# Single-residue edits to a minibinder against a DUF1851 domain-containing protein

The starting design is an 80-residue minibinder that rests its second and fourth helices against a bacterial DUF1851 domain-containing protein. All structures here are predicted, and every binding outcome comes from scoring their interfaces, not from measurement.

Target sequence: MAPLDWDHLFVDASRLDMERIVEPWNGLVHGPIRPIGMSMFGDVYFDRSDGVVARIDVLEGGVVPVADDRAHFRRLMNTPEWARDALLIEGVALLHQRGIVPGAGECYAFAPHPIFTGSINWDHVMLLSPVVWHSICAQSLRASSRAS

Starting binder sequence: MKEILKKLNIEGLSEKEILEIGLELQKEFFKVIDKYVAEGRIEEFIEELFSEVDKYKNEELKQVFKSLIAYLEWIKEKNQ

The two are predicted to dock like this:
């Protein structure tokens, strides 16, 4: 398996309106965040005020600690097995083989969201802007909560 | 949903305002979907959303419509 480079695993965040993207999660994220990046599937990695690196998990919902600090996060990113699992590298490779590659301002999205189906289905991938995808994720998770 | 769709006919909307209406539509979709499923009206809902996709140039709004249609198509297939 040929490794994918960083540009294939993270969306170019320089053009993203990160405040708008994370707005649906405002009850979980306290105050302004310092975004580090966004994975191709929409997870936002950011610095917490105490220096911990955390991520917004768009599939399960919530803010999940990832690393003790930026140095630890950098070591994890250079750990292939962690990166493969965290960034769904094999899924990205599969989608590239199918010719499904995000353009500028797009990320991968699952429709329907895996909270409804119970698992990731690689046949149900669309390309959406992160603003649209994060809103769907938050709404899907809220809708699934009401049913329980 | 029809009231939210009517907001898209207001002239002079910025791209940001159009997207905000689309996000409001997503929120309403998840509130009403169970009713449409229970009443057996999924195909009607798909046709309504599909008729709206090509009316608008805003790509993010089109993405809203297409993603909601994808959810409905999955629900329809699951229920058959």
């Amino acid at each position: 398996m040929a490794p994918l480079d960083w540009d294939h695993l993270f969306v170019d965040a320089s053009r993203l309106d990160m405040e708008r993207i994370v707005e649906p999660w405002n009850g979980l994220v306290h105050g302004p965040i310092r975004p580090i990046g966004m994975s191709m599937f929409g997870d936002v990695y950011f610095d917490r005020s105490d220096g911990v690196v955390a991520r917004i998990d768009v599939l399960e919902g919530g803010v999940v600690p990832v690393a003790d600090d930026r140095a630890h996060f950098r070591r994890l990113m250079n750990t292939p097995e962690w990166a493969r699992d965290a960034l769904l590298i094999e899924g990205v490779a599969l989608l590239h083989q199918r010719g499904i590659v995000p353009g500028a301002g797009e990320c991968y999205a699952f429709a329907p969201h895996p909270i409804f189906t119970g698992s990731i289905n690689w046949d149900h991938v669309m390309l959406l802007s992160p603003v649209v995808w994060h809103s769907i994720c938050a709404q899907s998770l809220r809708a699934s909560s009401r049913a329980s | 949903m029809k009231e939210i769709l009517k907001k898209l006919n207001i002239e002079g909307l910025s791209e940001k305002e159009i997207l905000e209406i689309g996000l409001e539509l997503q929120k309403e979709f998840f509130k009403v979907i169970d009713k449409y499923v229970a009443e057996g009206r999924i195909e009607e809902f798909i046709e309504e959303l599909f008729s709206e996709v090509d009316k608008y140039k805003n790509e993010e709004l089109k993405q809203v419509f297409k993603s909601l249609i994808a959810y409905l198509e999955w629900i329809k297939e699951k229920n058959q």

Binder helix 2 runs from target R20 past S135 and Q139 to A143. Binder helix 4 meets target M126, L128, S129 and V132, and continues to a loop and short helical stretch bearing P112, F116 and T117. Each mutant is compared with its parent, the best design up to that point.

## Y71H

Binder Y71, on helix 4, lies against target P112 and F116. With histidine in its place, predicted binding is about the same, and the starting design remains the parent. The smaller ring keeps both contacts. Elsewhere, the salt bridge to target R20 passes from binder E20 to E60, and binder Q26 loses its hydrogen bond to the target backbone.

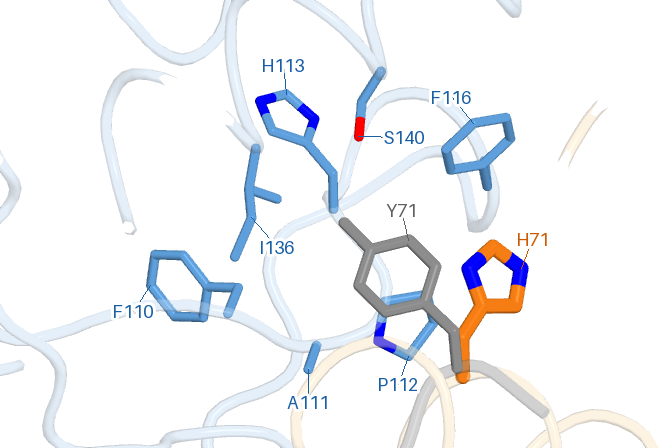
Y71H, with the old side chain in gray, the new one in orange, and target residues including P112, H113 and F116 in blue. These views use one predicted model apiece and draw its polar contacts as dashes; the text follows the consensus of the predictions, so the two can differ.

## E20D

Binder E20, on helix 2, forms a salt bridge with target R20 but also sits near the like charge of target E23. The aspartate mutant is predicted to bind better and becomes the parent. D20 preserves the salt bridge and is no longer close to target E23, so the shorter side chain probably keeps the attraction while shedding a repulsion.

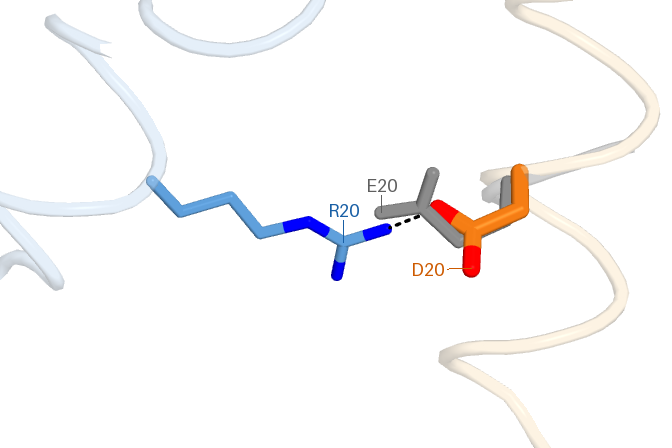
E20D beside target R20.

## F30L

The ring of binder F30, on helix 2, nestles among target F116, Q139, S140 and A143. Replacing it with leucine is computed to be strongly unfavorable. L30 no longer reaches target S140, and binder S67 and W74 lose contact with target M126 and F116, respectively. Leucine probably fills the site less completely, with effects that spread to helix 4.

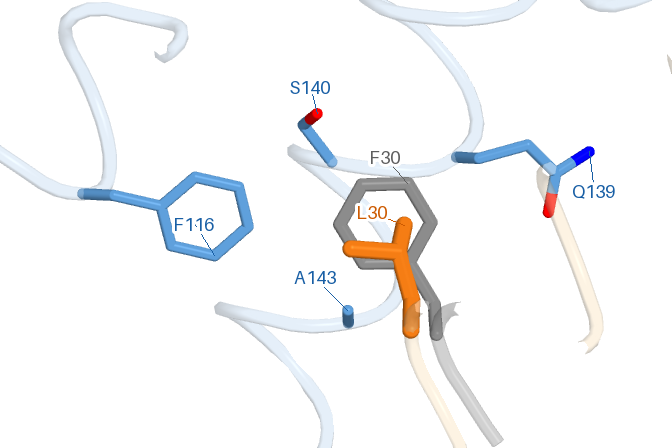
F30L among target F116, Q139, S140 and A143.

## K16L

Binder K16, on helix 2, touches target R20 and shares a backbone hydrogen bond with it, although both are positively charged. With leucine here, the modelled interface deteriorates sharply. L16 has no stable target contact, binder L19 loses target R20 and V131, and binder E60 takes over the salt bridge from D20. The cost may reflect this shifted pose more than the leucine itself.

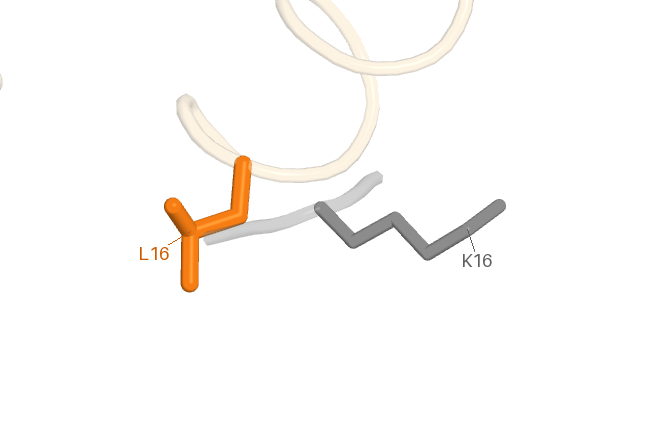
K16L, with the old binder overlaid on the new pose and no target residue near enough to draw.

## Y71H on the E20D parent

Binder Y71, which contacts target P112 and F116, is again changed to histidine, now alongside D20. This mutant is superior by the score, and E20D/Y71H becomes the parent. H71 touches the same residues as tyrosine, so the contacts do not explain the gain. Since the same edit is neutral in the starting design, its value may depend on the surrounding sequence.

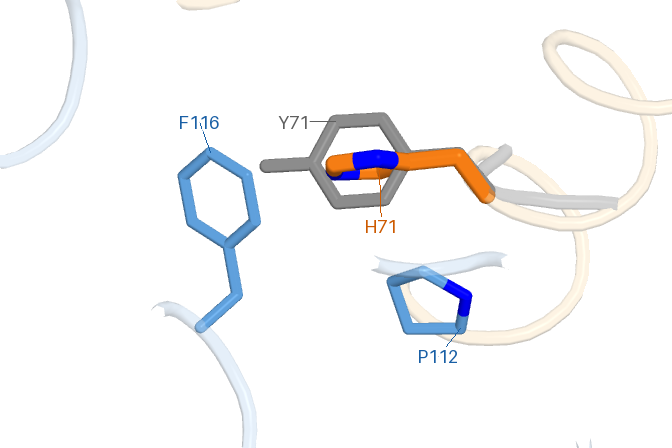
Y71H next to target P112 and F116.

## L23F

Binder L23, on helix 2, rests against target S135. Phenylalanine leaves the modelled interface about as good as before and is not carried forward. F23 adds contacts with target V131 and V132 and a backbone hydrogen bond with Q139. However, binder L19, Q26 and K27 each give up an interaction, which may cancel the benefit.

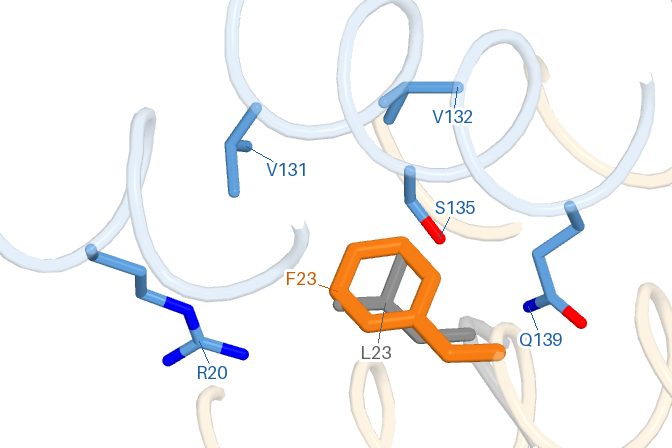
L23F with target R20, V131, V132, S135 and Q139.

## L19D

On helix 2, binder L19 lies against target R20 and V131. An aspartate here is predicted to bind far worse. D19 hydrogen bonds to target S129 and still touches V131, but neither it nor binder K16 rests against target R20. The new bond probably cannot repay the cost of placing a charge against a nonpolar surface.

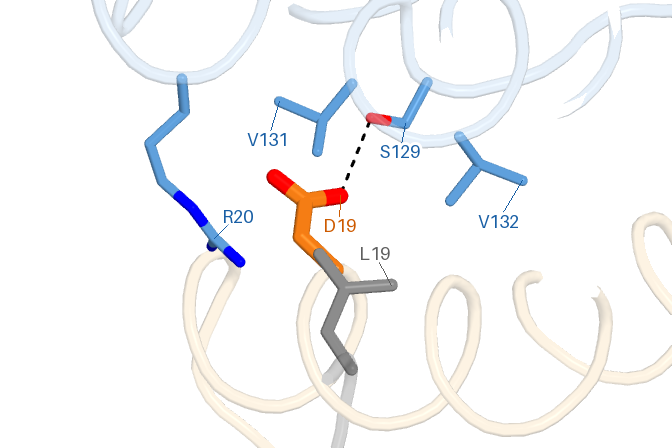
L19D near target R20, S129, V131 and V132.

## K16R

Binder K16, which lies alongside the like-charged target R20, is changed to arginine. The score scarcely separates mutant from parent, so lysine stays. R16 gains a salt bridge with target D17 while remaining close to R20. Surface salt bridges compete with water and often add little, which may be the case here.

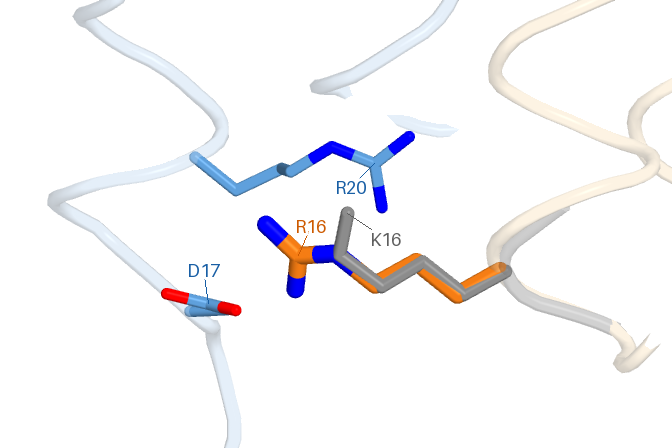
K16R beside target D17 and R20.

## L23Q

Glutamine replaces binder L23, the leucine that contacts target S135. By the model, this mutant is less likely to bind. Q23 only grazes target P24, S135 and Q139, and binder K16 and A70 lose their packing against target R20 and A111. Given that phenylalanine is tolerated, the position appears to prefer a hydrophobic side chain.

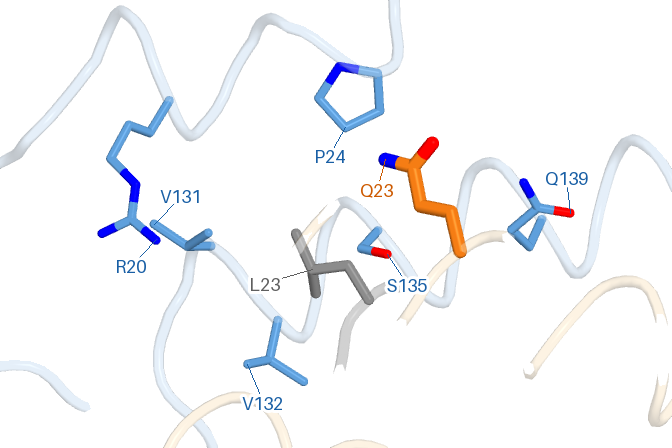
L23Q with nearby target residues, including P24, S135 and Q139.

## Q26N

Binder Q26, on helix 2, hydrogen bonds to target S135 and the backbone of V132, and also touches I136. Shortening it to asparagine is computed to be roughly neutral, and the parent is unchanged. N26 loses the backbone bond but keeps the bond to target S135 and contacts I136 and Q139. A shorter amide seems able to do much the same job.

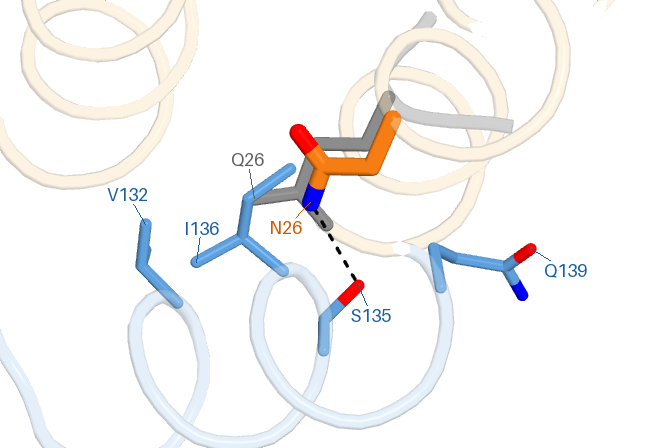
Q26N facing target V132, S135, I136 and Q139.

## V64W

Binder V64, on helix 4, sits against target V132. The tryptophan mutant is far inferior by the score. W64 meets target S135 and I136 instead, while binder K16 and L19 come away from target R20. The large ring is probably too bulky for a space suited to valine and disturbs the seating of helix 2.

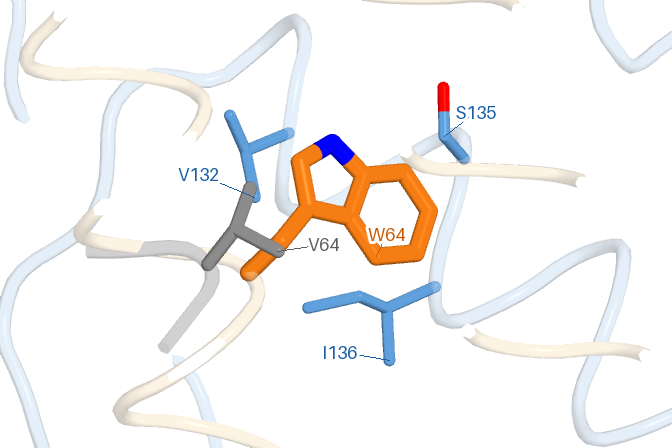
V64W with target V132, S135 and I136.

## K16L on the E20D/Y71H parent

Binder K16, still adjacent to target R20, is changed to leucine in a parent that now carries H71. Predicted binding is essentially unchanged, and the edit is not kept. L16 stays against target R20, and the salt bridge from binder D20 survives, although binder L19 loses its contact with that arginine. A positive charge at position 16 therefore seems dispensable if the neighboring interface largely holds.

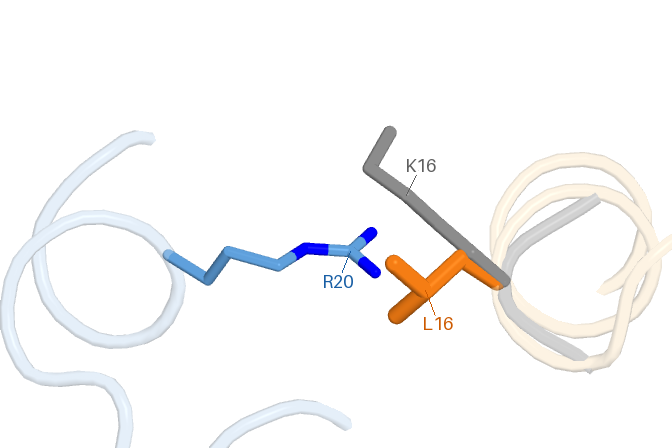
K16L alongside target R20.

## K27E

Binder K27, on helix 2, touches target Q139. Reversing its charge with glutamate makes no clear difference to predicted binding, so the parent stands. E27 makes the same contact and nothing changes elsewhere, suggesting that this contact with an uncharged partner depends little on charge.

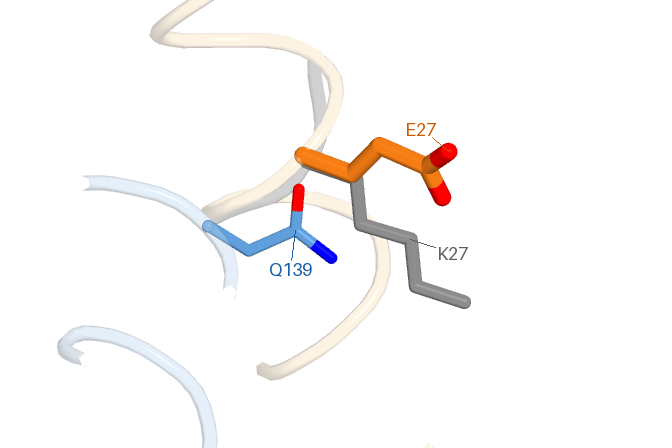
K27E next to target Q139.

## H71F

Binder H71, set against target P112 and F116, is replaced by phenylalanine. The modelled interface deteriorates. F71 retains both partners, but binder A70 loses target A111 and binder Q26 loses target I136. The ring's own contacts do not explain the result, though histidine's smaller size or polarity may let its neighbors fit better.

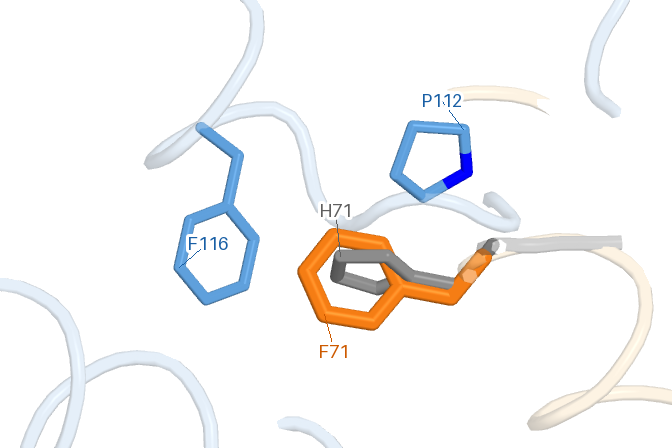
H71F against target P112 and F116.

## L68N

Binder L68, on helix 4, makes only glancing contact with target I136. With asparagine, the design is about as likely to bind, by the model, and leucine is retained. N68 has no persistent target contact, consistent with a peripheral role. Binder Q26 loses its hydrogen bonds to the target and binder F30 loses target A143, without an evident penalty.

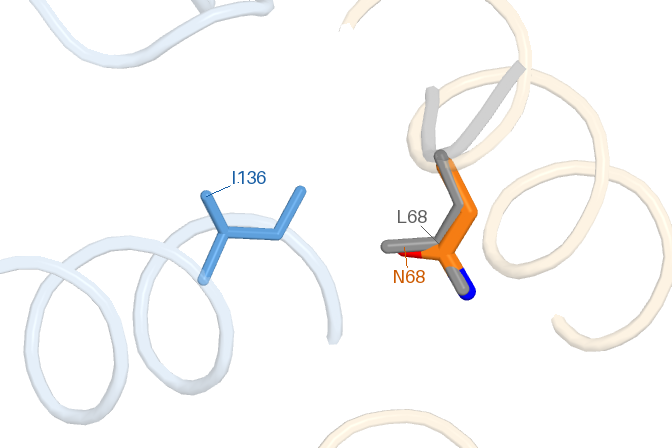
L68N near target I136.

## H71N

Asparagine replaces binder H71, whose ring lies on target P112 and F116. The edit is computed to be highly unfavorable. N71 merely brushes target A111, P112 and H113, and nearby binder W74 loses target F116. Asparagine offers some of histidine's polarity without its flat ring, so the ring appears to be what this patch needs.

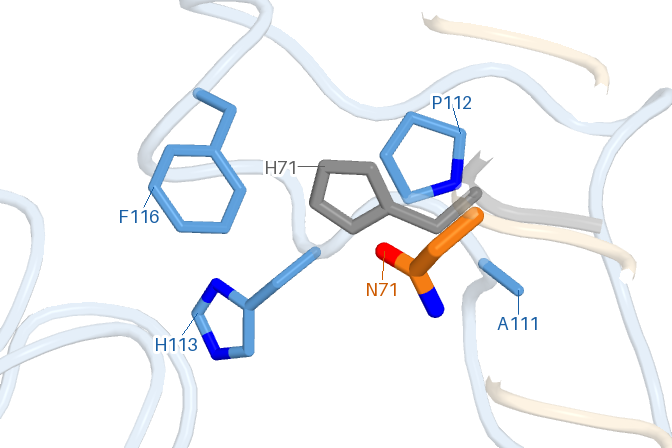
H71N with target A111, P112, H113 and F116.

## E60W

Binder E60, on helix 4, hydrogen bonds to target S129 and also touches V132. Tryptophan makes the design much less likely to bind, by the model. W60 lies against target V131 and V132 but forms no bond with S129, although binder Q63 gains one. The lost polar contact, the added bulk or both may be responsible.

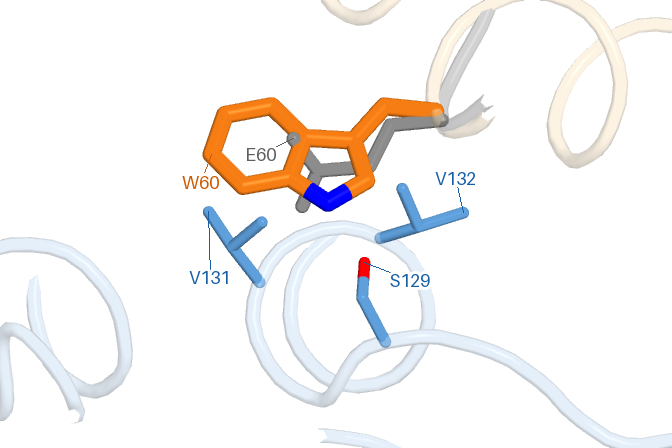
E60W beside target S129, V131 and V132.

## S67T

Binder S67, on helix 4, contacts target M126. The threonine mutant is level with the parent by the score and is not adopted. With its extra methyl group, T67 also reaches target A111 and L128. There seems to be room for a slightly larger residue, but little to gain from filling it.

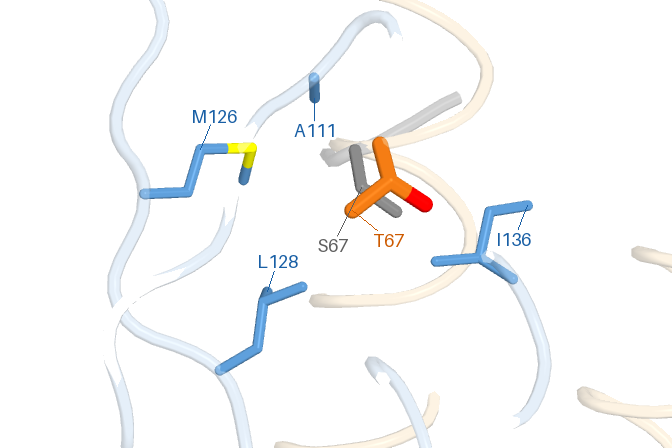
S67T among target A111, M126, L128 and I136.

## Q26V

Valine replaces binder Q26, the hydrogen-bonding partner of target S135 and the V132 backbone. The mutant is predicted to bind much worse. V26 touches target S135 and I136, but its side chain cannot hydrogen bond, and binder K16, K27 and E60 all lose packing contacts. Because L68N loses the same hydrogen bonds without penalty, valine's branched shape and the wider loosening probably matter as well.

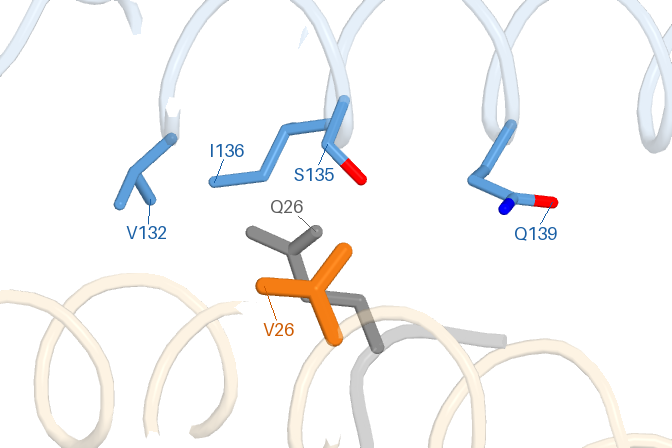
Q26V opposite target V132, S135, I136 and Q139.

## E20D/Y71H and what the target favors

The best design overall is E20D/Y71H. It is predicted to bind far better than the starting design, and its interface is modelled with confidence.

Final binder sequence: MKEILKKLNIEGLSEKEILDIGLELQKEFFKVIDKYVAEGRIEEFIEELFSEVDKYKNEELKQVFKSLIAHLEWIKEKNQ

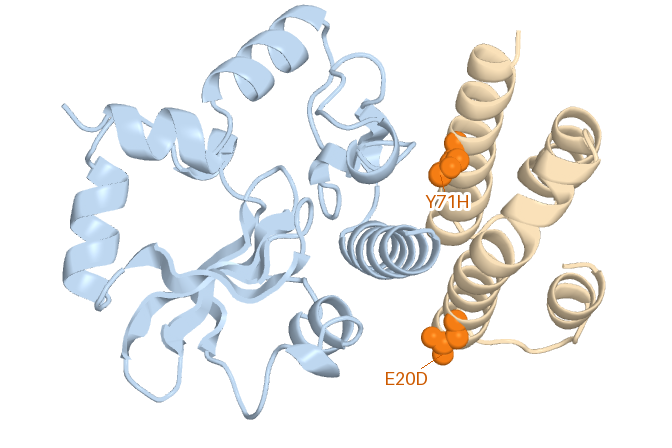
The whole E20D/Y71H complex, with the target in pale blue, the binder in pale orange and the edited side chains as orange spheres.

The predictions favor aromatic rings around target P112 and F116. Binder F30 fills the site between target F116 and the helix carrying S140, while binder H71 and W74 cover the proline and phenylalanine together. At binder position 71, histidine matches or exceeds tyrosine, depending on the parent, and outperforms phenylalanine. Removing the ring at position 30 or 71 carries a large computed cost.

Near target R20, the model prefers a short acid at binder position 20, which pairs with the arginine while avoiding target E23, and leucine over aspartate at binder position 19. Along the target stretch from S129 to Q139, it favors a binder with a hydrophobic residue at 23, an amide at 26, glutamate at 60 and a compact side chain at 64.

The predictions argue against glutamine at binder position 23, valine at 26 and tryptophan at 60 or 64. Binder positions 27, 67 and 68 tolerate the edits tried, and position 16 accepts arginine, though leucine there is neutral in one parent and very costly in another. Extra contacts alone, as in K16R and S67T, do not improve predicted binding.